# Mutational analysis of a minibinder against a DUF1569 domain-containing protein

The target is a DUF1569 domain-containing protein from the Bacteroidota/Chlorobiota group.

Target sequence: MKNLLDPDVQEEIETRLAALSAVTPAKWGRMSVAQMLAHCAEVQDVANGKDLSHTPFVIRLFASFIKRAVTSMKPYPTGVRTHPQYVVDQDVDFDDARARLLSAIRAMTGKLDKTTEIHHPLFGRMTREEAGWAMYKHLDHHLRQFGV

Starting binder sequence: SMTEEEKMKEKKRLIKEIEKLVKEALKLIKERYDKASAAEDGDEEKKDRLRDYAGQVMAAKKLVKKIVKSPSPNGLDDLRNTVSLLSFFKYHLN

Backbone model:
């Protein structure tokens, strides 16, 4: 399973992000490409230490399962509901969102180079390897959603 | 936005779907637990994980009963999240 800590994987992700345009259509779901970029950036920001607020109780009940699912080999299914804080339903500027996501990825990889673990607000302690798997898998899912 | 009648109809639909998903999830957990018990290679960690999963599914069932008995403004979203999580759960057990 690919890991965001690998420099080759980081280059892959940046190349795929550079292939997107403001009008790239989604293959499934309702997000624009800009909304997808903002969604991914918010997920990265929370892993980077941003607060995660208003977690529905049922999501908290399943936290250990969700952690295992997001770090597993099995791909995401299409159309999975996300945490309310990660929902993006407002208009988003494409260039701003792409720059935000790139900055968040670089902050995450820099953090993981300096630590053996992170503390995630929902999942608790995550090793750098677990975090690298989860972040790649989530990015890969949404990049494939937009055909890159 | 939804009327109160539309909300009530949707809640009833979601509750029925959750009951179905709970039954299916517990069946899958039992099948995986029985398979792990038959395996030669010390699957105690897997069995512990499956017991934890059963607890999570039963807690979701209990949450639904609470929503039915004590309606709240967030009840509809809680039901939708429960359906989504149980569906995602079943996906990962298959």
């Amino acid at each position: 399973m690919k890991n965001l800590l690998d420099p080759d994987v980081q280059e892959e992700i940046e190349t795929r992000l550079a292939a997107l345009s403001a009008v790239t259509p989604a293959k499934w779901g309702r997000m624009s490409v800009a909304q997808m970029l903002a969604h991914c950036a918010e997920v990265q920001d929370v892993a980077n230490g941003k607060d995660l607020s208003h977690t529905p109780f049922v999501i908290r009940l399943f936290a250990s399962f969700i952690k295992r699912a997001v770090t597993s080999m099995k791909p995401y299914p299409t159309g999975v509901r996300t945490h309310p804080q990660y929902v993006v339903d407002q208009d988003v500027d494409f260039d701003d969102a792409r720059a935000r996501l790139l900055s968040a990825i670089r902050a995450m990889t820099g953090k993981l180079d300096k630590t053996t673990e992170i503390h995630h607000p929902l999942f608790g302690r995550m090793t750098r390897e677990e975090a690298g798997w989860a972040m790649y898998k989530h990015l890969d899912h949404h990049l494939r959603q937009f055909g890159v | 936005s939804m009327t109160e009648e539309e909300k009530m109809k949707e809640k009833k639909r979601l509750i029925k779907e959750i009951e179905k998903l709970v039954k299916e999830a517990l069946k899958l957990i039992k099948e995986r637990y029985d398979k792990a018990s038959a395996a030669e290679d010390g699957d105690e960690e897997k069995k512990d994980r499956l017991r934890d999963y059963a607890g999570q599914v039963m807690a979701a069932k209990k949450l639904v009963k609470k929503i039915v008995k004590s309606p709240s403004p967030n009840g509809l979203d809680d039901l939708r999240n429960t359906v989504s999580l149980l569906s995602f759960f079943k996906y990962h057990l298959n």

All structures and binding outcomes described here are computed predictions, and none has been measured.

## 1. A60P

The starting design serves as the first baseline. Its A60, in helix 2, rests against target F62 and is changed to proline. By the model, this mutant is less likely to bind. P60 still meets F62, but binder Q56 loses its contact with that ring, while binder L63 picks up target F57. Proline lacks a backbone amide hydrogen and probably distorts the helix where it faces the target.

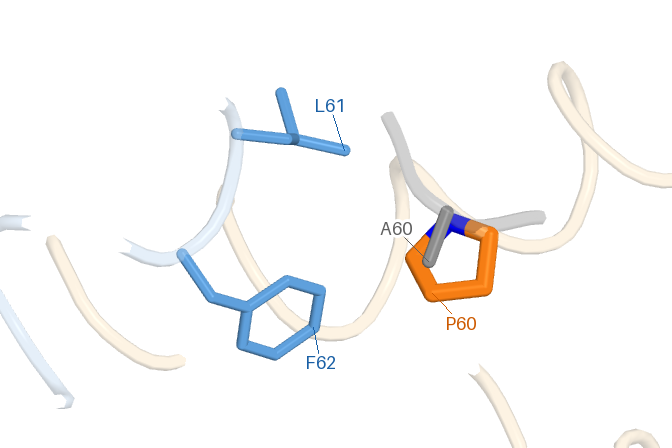
A60P beside target L61 and F62, with the old side chain in gray, the new one in orange and target residues in blue. These views use one predicted model apiece and draw its polar contacts as dashes; the text goes by what most predictions agree on, which may be fewer bonds.

## 2. L85N

Binder L85, in helix 3, sits among target V58, I59, F62 and I66. Replacing it with asparagine lowers the predicted likelihood of binding. N85 reaches only V58 and F62, and binder F88 loses target F65, although binder L63 gains target F57. A short polar amide seems a poor match for this hydrophobic patch, which offers little to replace its hydrogen bonds with water.

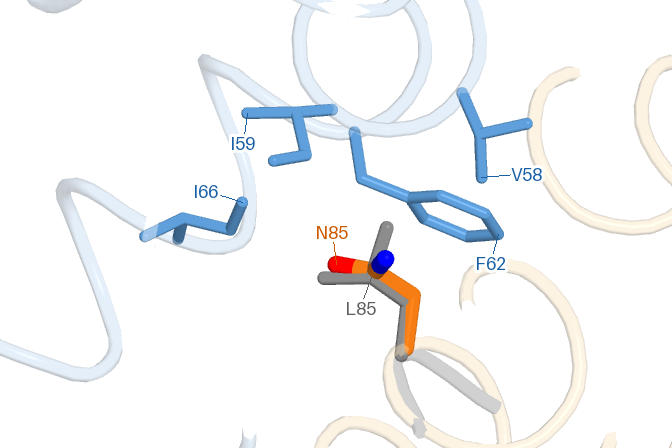
L85N with target V58, I59, F62 and I66.

## 3. H92M

Near the end of helix 3, binder H92 lies against target F65, A69 and K74. With methionine in its place, the model finds binding about as likely as before, and the baseline is kept. M92 touches the same three residues, while binder T82 loses contact with target V58. The histidine ring appears dispensable for this packing.

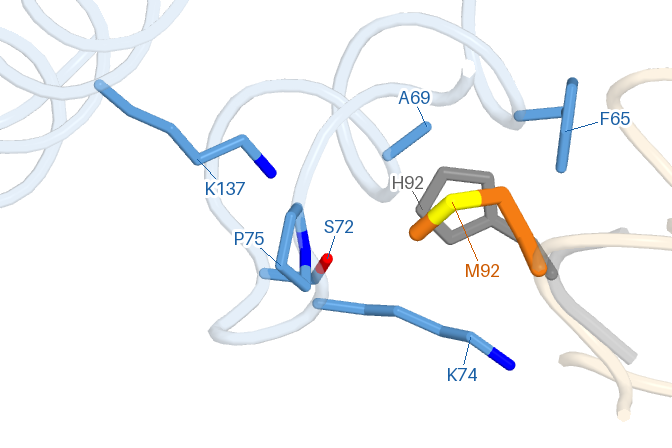
H92M with target F65, A69, S72, K74, P75 and K137.

## 4. T82W

This mutation puts tryptophan in place of binder T82, a helix 3 residue that touches target V58. Predicted binding becomes less likely. W82 spreads across target V58, L61 and F62, and binder L63 shifts from target V58 to F57. The indole may crowd its neighbors, so that its wider reach comes at the expense of the existing fit.

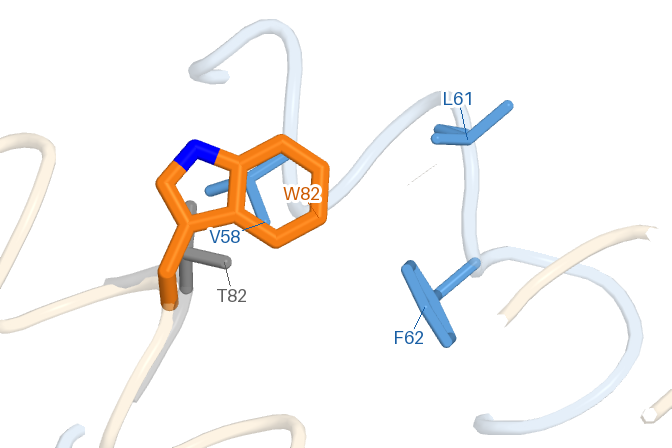
T82W alongside target V58, L61 and F62.

## 5. D78L and L85H

Two helix 3 residues change together: D78, which only grazes target P56 and V58, becomes leucine, and L85, which contacts target V58, I59, F62 and I66, becomes histidine. The double mutant is far less likely to bind, according to the model. L78 makes no lasting contact with the target, and H85 keeps I59, F62 and I66 but loses V58. A polar ring in the hydrophobic patch is a plausible cause, in line with L85N, but its effect cannot be separated from that of D78L.

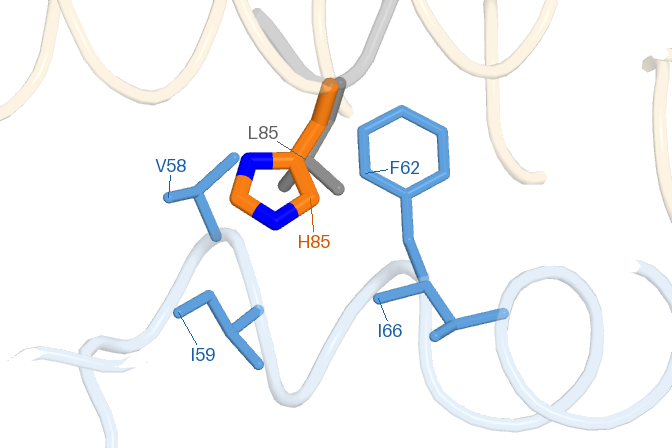
L85H with target V58, I59, F62 and I66.

## 6. H92Q

Binder H92, in contact with target F65, A69 and K74, is now changed to glutamine. The model rates this mutant more likely to bind, and it becomes the baseline. Q92 preserves all three contacts and adds a hydrogen bond to target S72. Since methionine keeps the same packing without any gain, the amide's hydrogen bond is a reasonable explanation in this background.

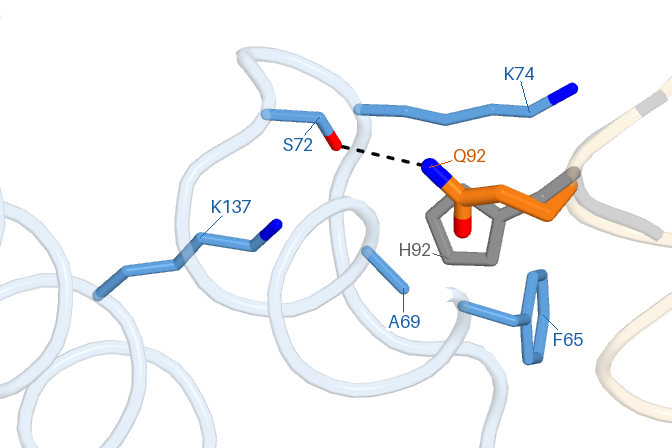
H92Q with target F65, A69, S72, K74 and K137.

## 7. R49Y

In helix 2, binder R49 lies against target R68, bringing two positive charges close together. Tyrosine at this position raises the predicted likelihood of binding, and R49Y joins H92Q in the baseline. Y49 still rests on R68. The benefit probably comes from removing the repulsion while retaining a side chain large enough to pack against the arginine.

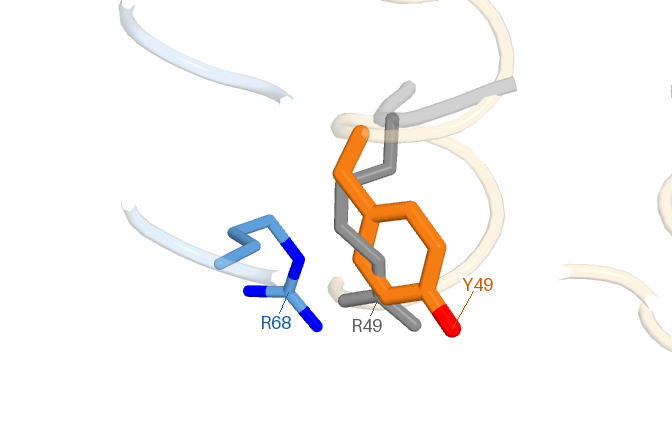
R49Y next to target R68.

## 8. F88M

Methionine replaces binder F88, which in the current baseline extends from helix 3 to target F65, A69, P77 and V80. The result is a design the model considers less likely to bind, so F88 stays. M88 keeps three of these partners but loses A69. Hydrogen bonds from binder Q56 and S84 to the backbone of target F65 and R81, respectively, also disappear, while binder D78 gains contact with target V58. The flexible side chain may support the surrounding interface less well than the ring does.

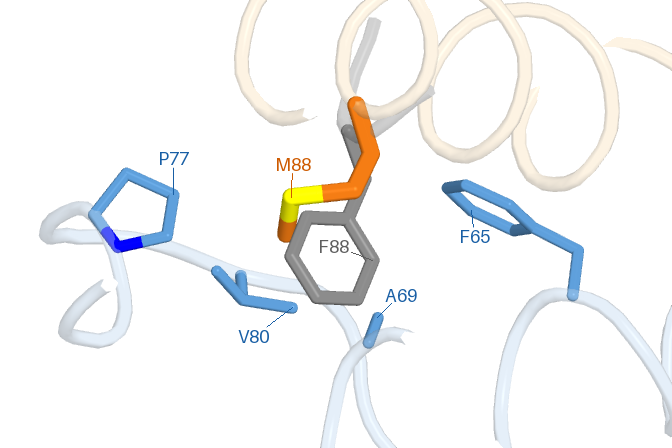
F88M with target F65, A69, P77 and V80.

## 9. Y49M and F89M

Binder Y49, against target R68, and binder F89, in helix 3 against target F65, both become methionine. Binding is more likely by the model, and both mutations are carried into the baseline. M49 stays on R68, and M89 touches target F62 as well as F65. Elsewhere, binder D52 forms a salt bridge with R68 and binder D78 meets target V58. M89 may adapt well to the two rings, and M49 may leave R68 freer to pair with D52, but neither mutation is tested alone.

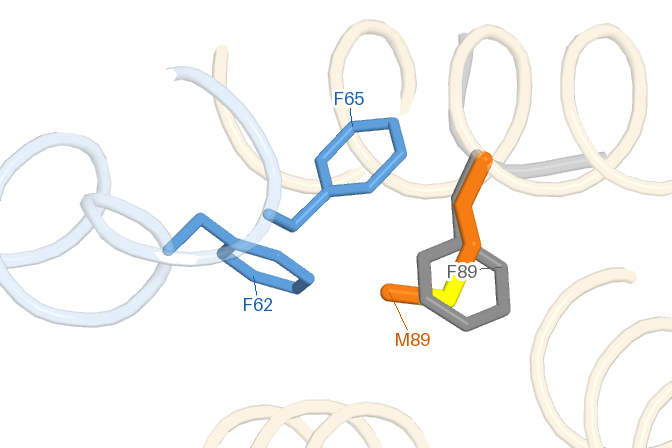
F89M beside target F62 and F65.

## 10. A59E and F88Q

This mutant changes binder A59, in helix 2 against target L61, to glutamate, and binder F88, against target F65, A69, P77 and V80, to glutamine. The predicted likelihood of binding is essentially unchanged, and neither mutation is kept. E59 still touches L61, whereas Q88 retains only F65 and V80. Binder S84 loses its hydrogen bond to the target R81 backbone, and binder Y91 loses target Y76. The contacts do not explain why these losses are tolerated, and the two mutations could have offsetting effects.

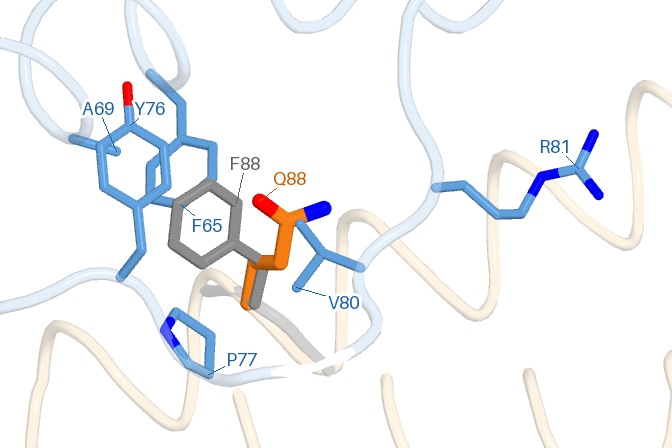
F88Q with target F65, A69, Y76, P77, V80 and R81.

## 11. L85V

Binder L85, surrounded by target V58, I59, F62 and I66, is shortened to valine. In the model, mutant and baseline are about equally likely to bind, and leucine is retained. V85 contacts target F62 and F65. Set beside asparagine, and less directly histidine, this suggests that hydrophobic character matters more here than leucine's full reach, although those mutants are built on an earlier baseline.

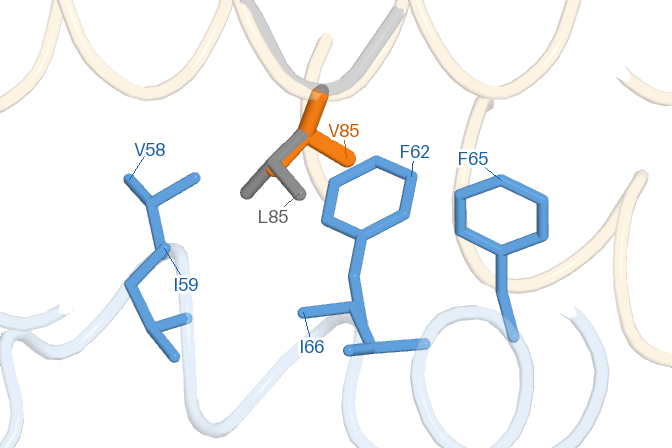
L85V with target V58, I59, F62, F65 and I66.

## 12. R80G

Binder R80, in helix 3, leans on target R81 and is reduced to glycine. This makes no appreciable difference to the modelled likelihood of binding, and the baseline stands. G80 is left with only marginal contact to R81. The arginine's packing probably contributes little, or its loss is balanced by removing a positive charge near R81.

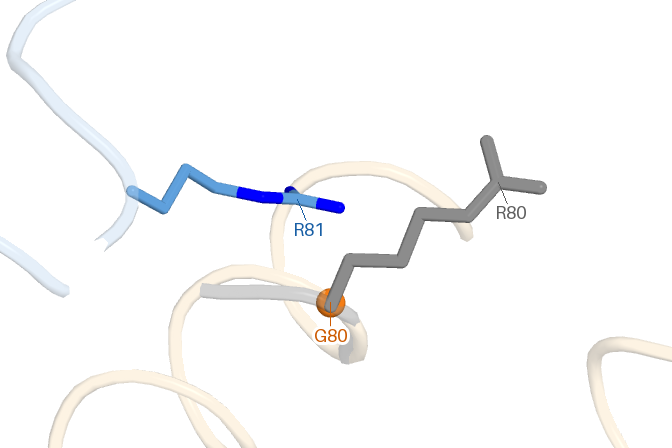
R80G next to target R81.

## 13. M89Y

Tyrosine is substituted for binder M89, which lies against target F62 and F65. The model judges binding far less likely, so methionine remains. Y89 touches only F65, and binder Q56 trades its hydrogen bond to the backbone of target F65 for one to that of target L61. Earlier baselines carry phenylalanine here, so an aromatic ring alone is unlikely to account for so large a drop. The added hydroxyl may be too bulky or too polar for this site.

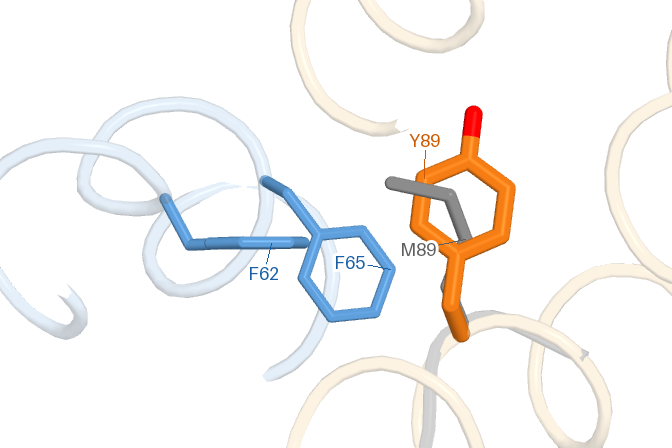
M89Y beside target F62 and F65.

## 14. F88L

Binder F88, touching target F65, A69, P77 and V80, is changed to leucine. The mutant is predicted to be about as likely to bind as the baseline and is not adopted. L88 loses A69 and keeps the other three, as methionine does in mutant 8, but here the surrounding hydrogen bonds survive. Neither the ring nor the A69 contact therefore seems essential. The poorer showing of methionine may reflect its shape or the different baseline.

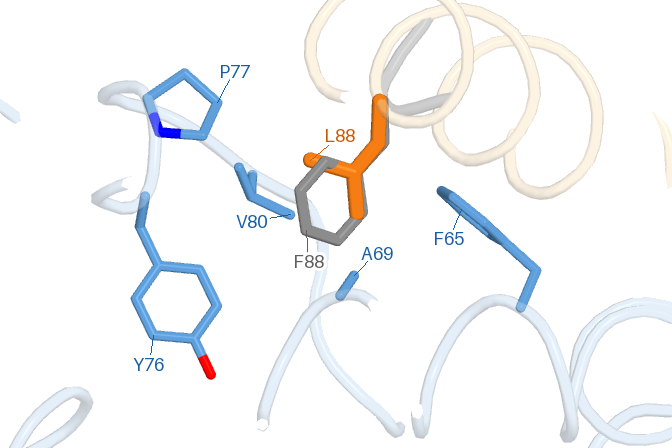
F88L with target F65, A69, Y76, P77 and V80.

## 15. Q92H

Binder Q92, which contacts target F65 and A69 and hydrogen-bonds to target S72, reverts to histidine. The predicted likelihood of binding holds roughly steady, and glutamine is kept. H92 lies against target F65, A69 and K74 without the S72 bond, and binder R80 comes close to the like charge of target R81. The advantage of glutamine in mutant 6 thus appears to depend on the rest of the sequence, for reasons the contacts do not reveal.

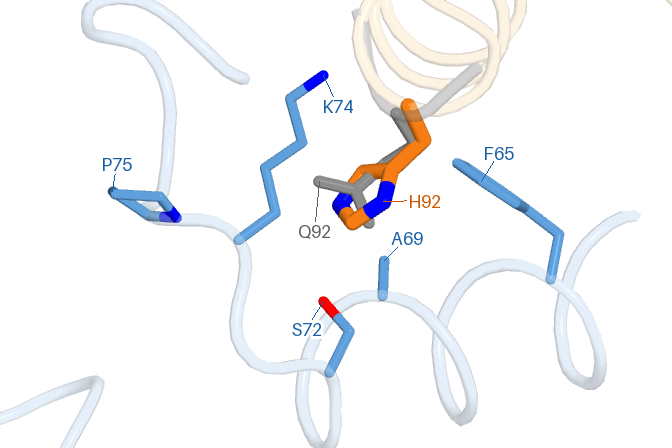
Q92H with target F65, A69, S72, K74 and P75.

## Final design and target preferences

The best design overall is mutant 9, which differs from the start by R49M, F89M and H92Q. By the model, it is far more likely to bind than the starting design, and its interface is predicted with confidence.

Final binder sequence: SMTEEEKMKEKKRLIKEIEKLVKEALKLIKERYDKASAAEDGDEEKKDMLRDYAGQVMAAKKLVKKIVKSPSPNGLDDLRNTVSLLSFMKYQLN

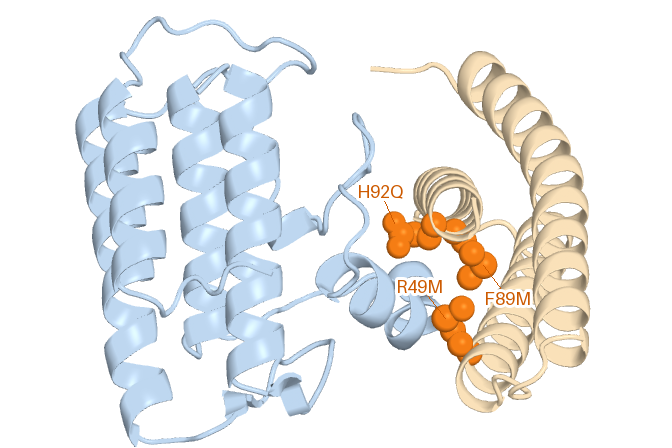
The whole final complex, with the target in pale blue, the binder in pale orange and the side chains changed by R49M, F89M and H92Q as orange spheres.

The predictions favor a binder whose helices 2 and 3 cover the target's hydrophobic helical surface, from F57 to A69, with nonpolar side chains of moderate size. At the center, binder position 85 suits leucine or valine, and position 89 suits methionine against target F62 and F65, though its gain is seen only together with Y49M. Binder A59, A60, L63 and L86 complete this surface. Position 88 is more permissive, accepting phenylalanine, leucine or, alongside A59E, glutamine, although methionine fares worse in the one background tried.

Around this core, the model prefers an uncharged residue at binder position 49, next to target R68. In the final design, binder D52 and D77 form salt bridges with target R68 and R81, and binder Q56, N81, S84 and Y91 supply hydrogen bonds, though none of these six positions is tested by mutation. Glutamine at position 92 reaches target S72, with a predicted benefit that depends on context.

The changes the predictions disfavor are proline at binder position 60, tryptophan at 82, polar side chains at 85, tyrosine at 89 and a positive charge facing target R68.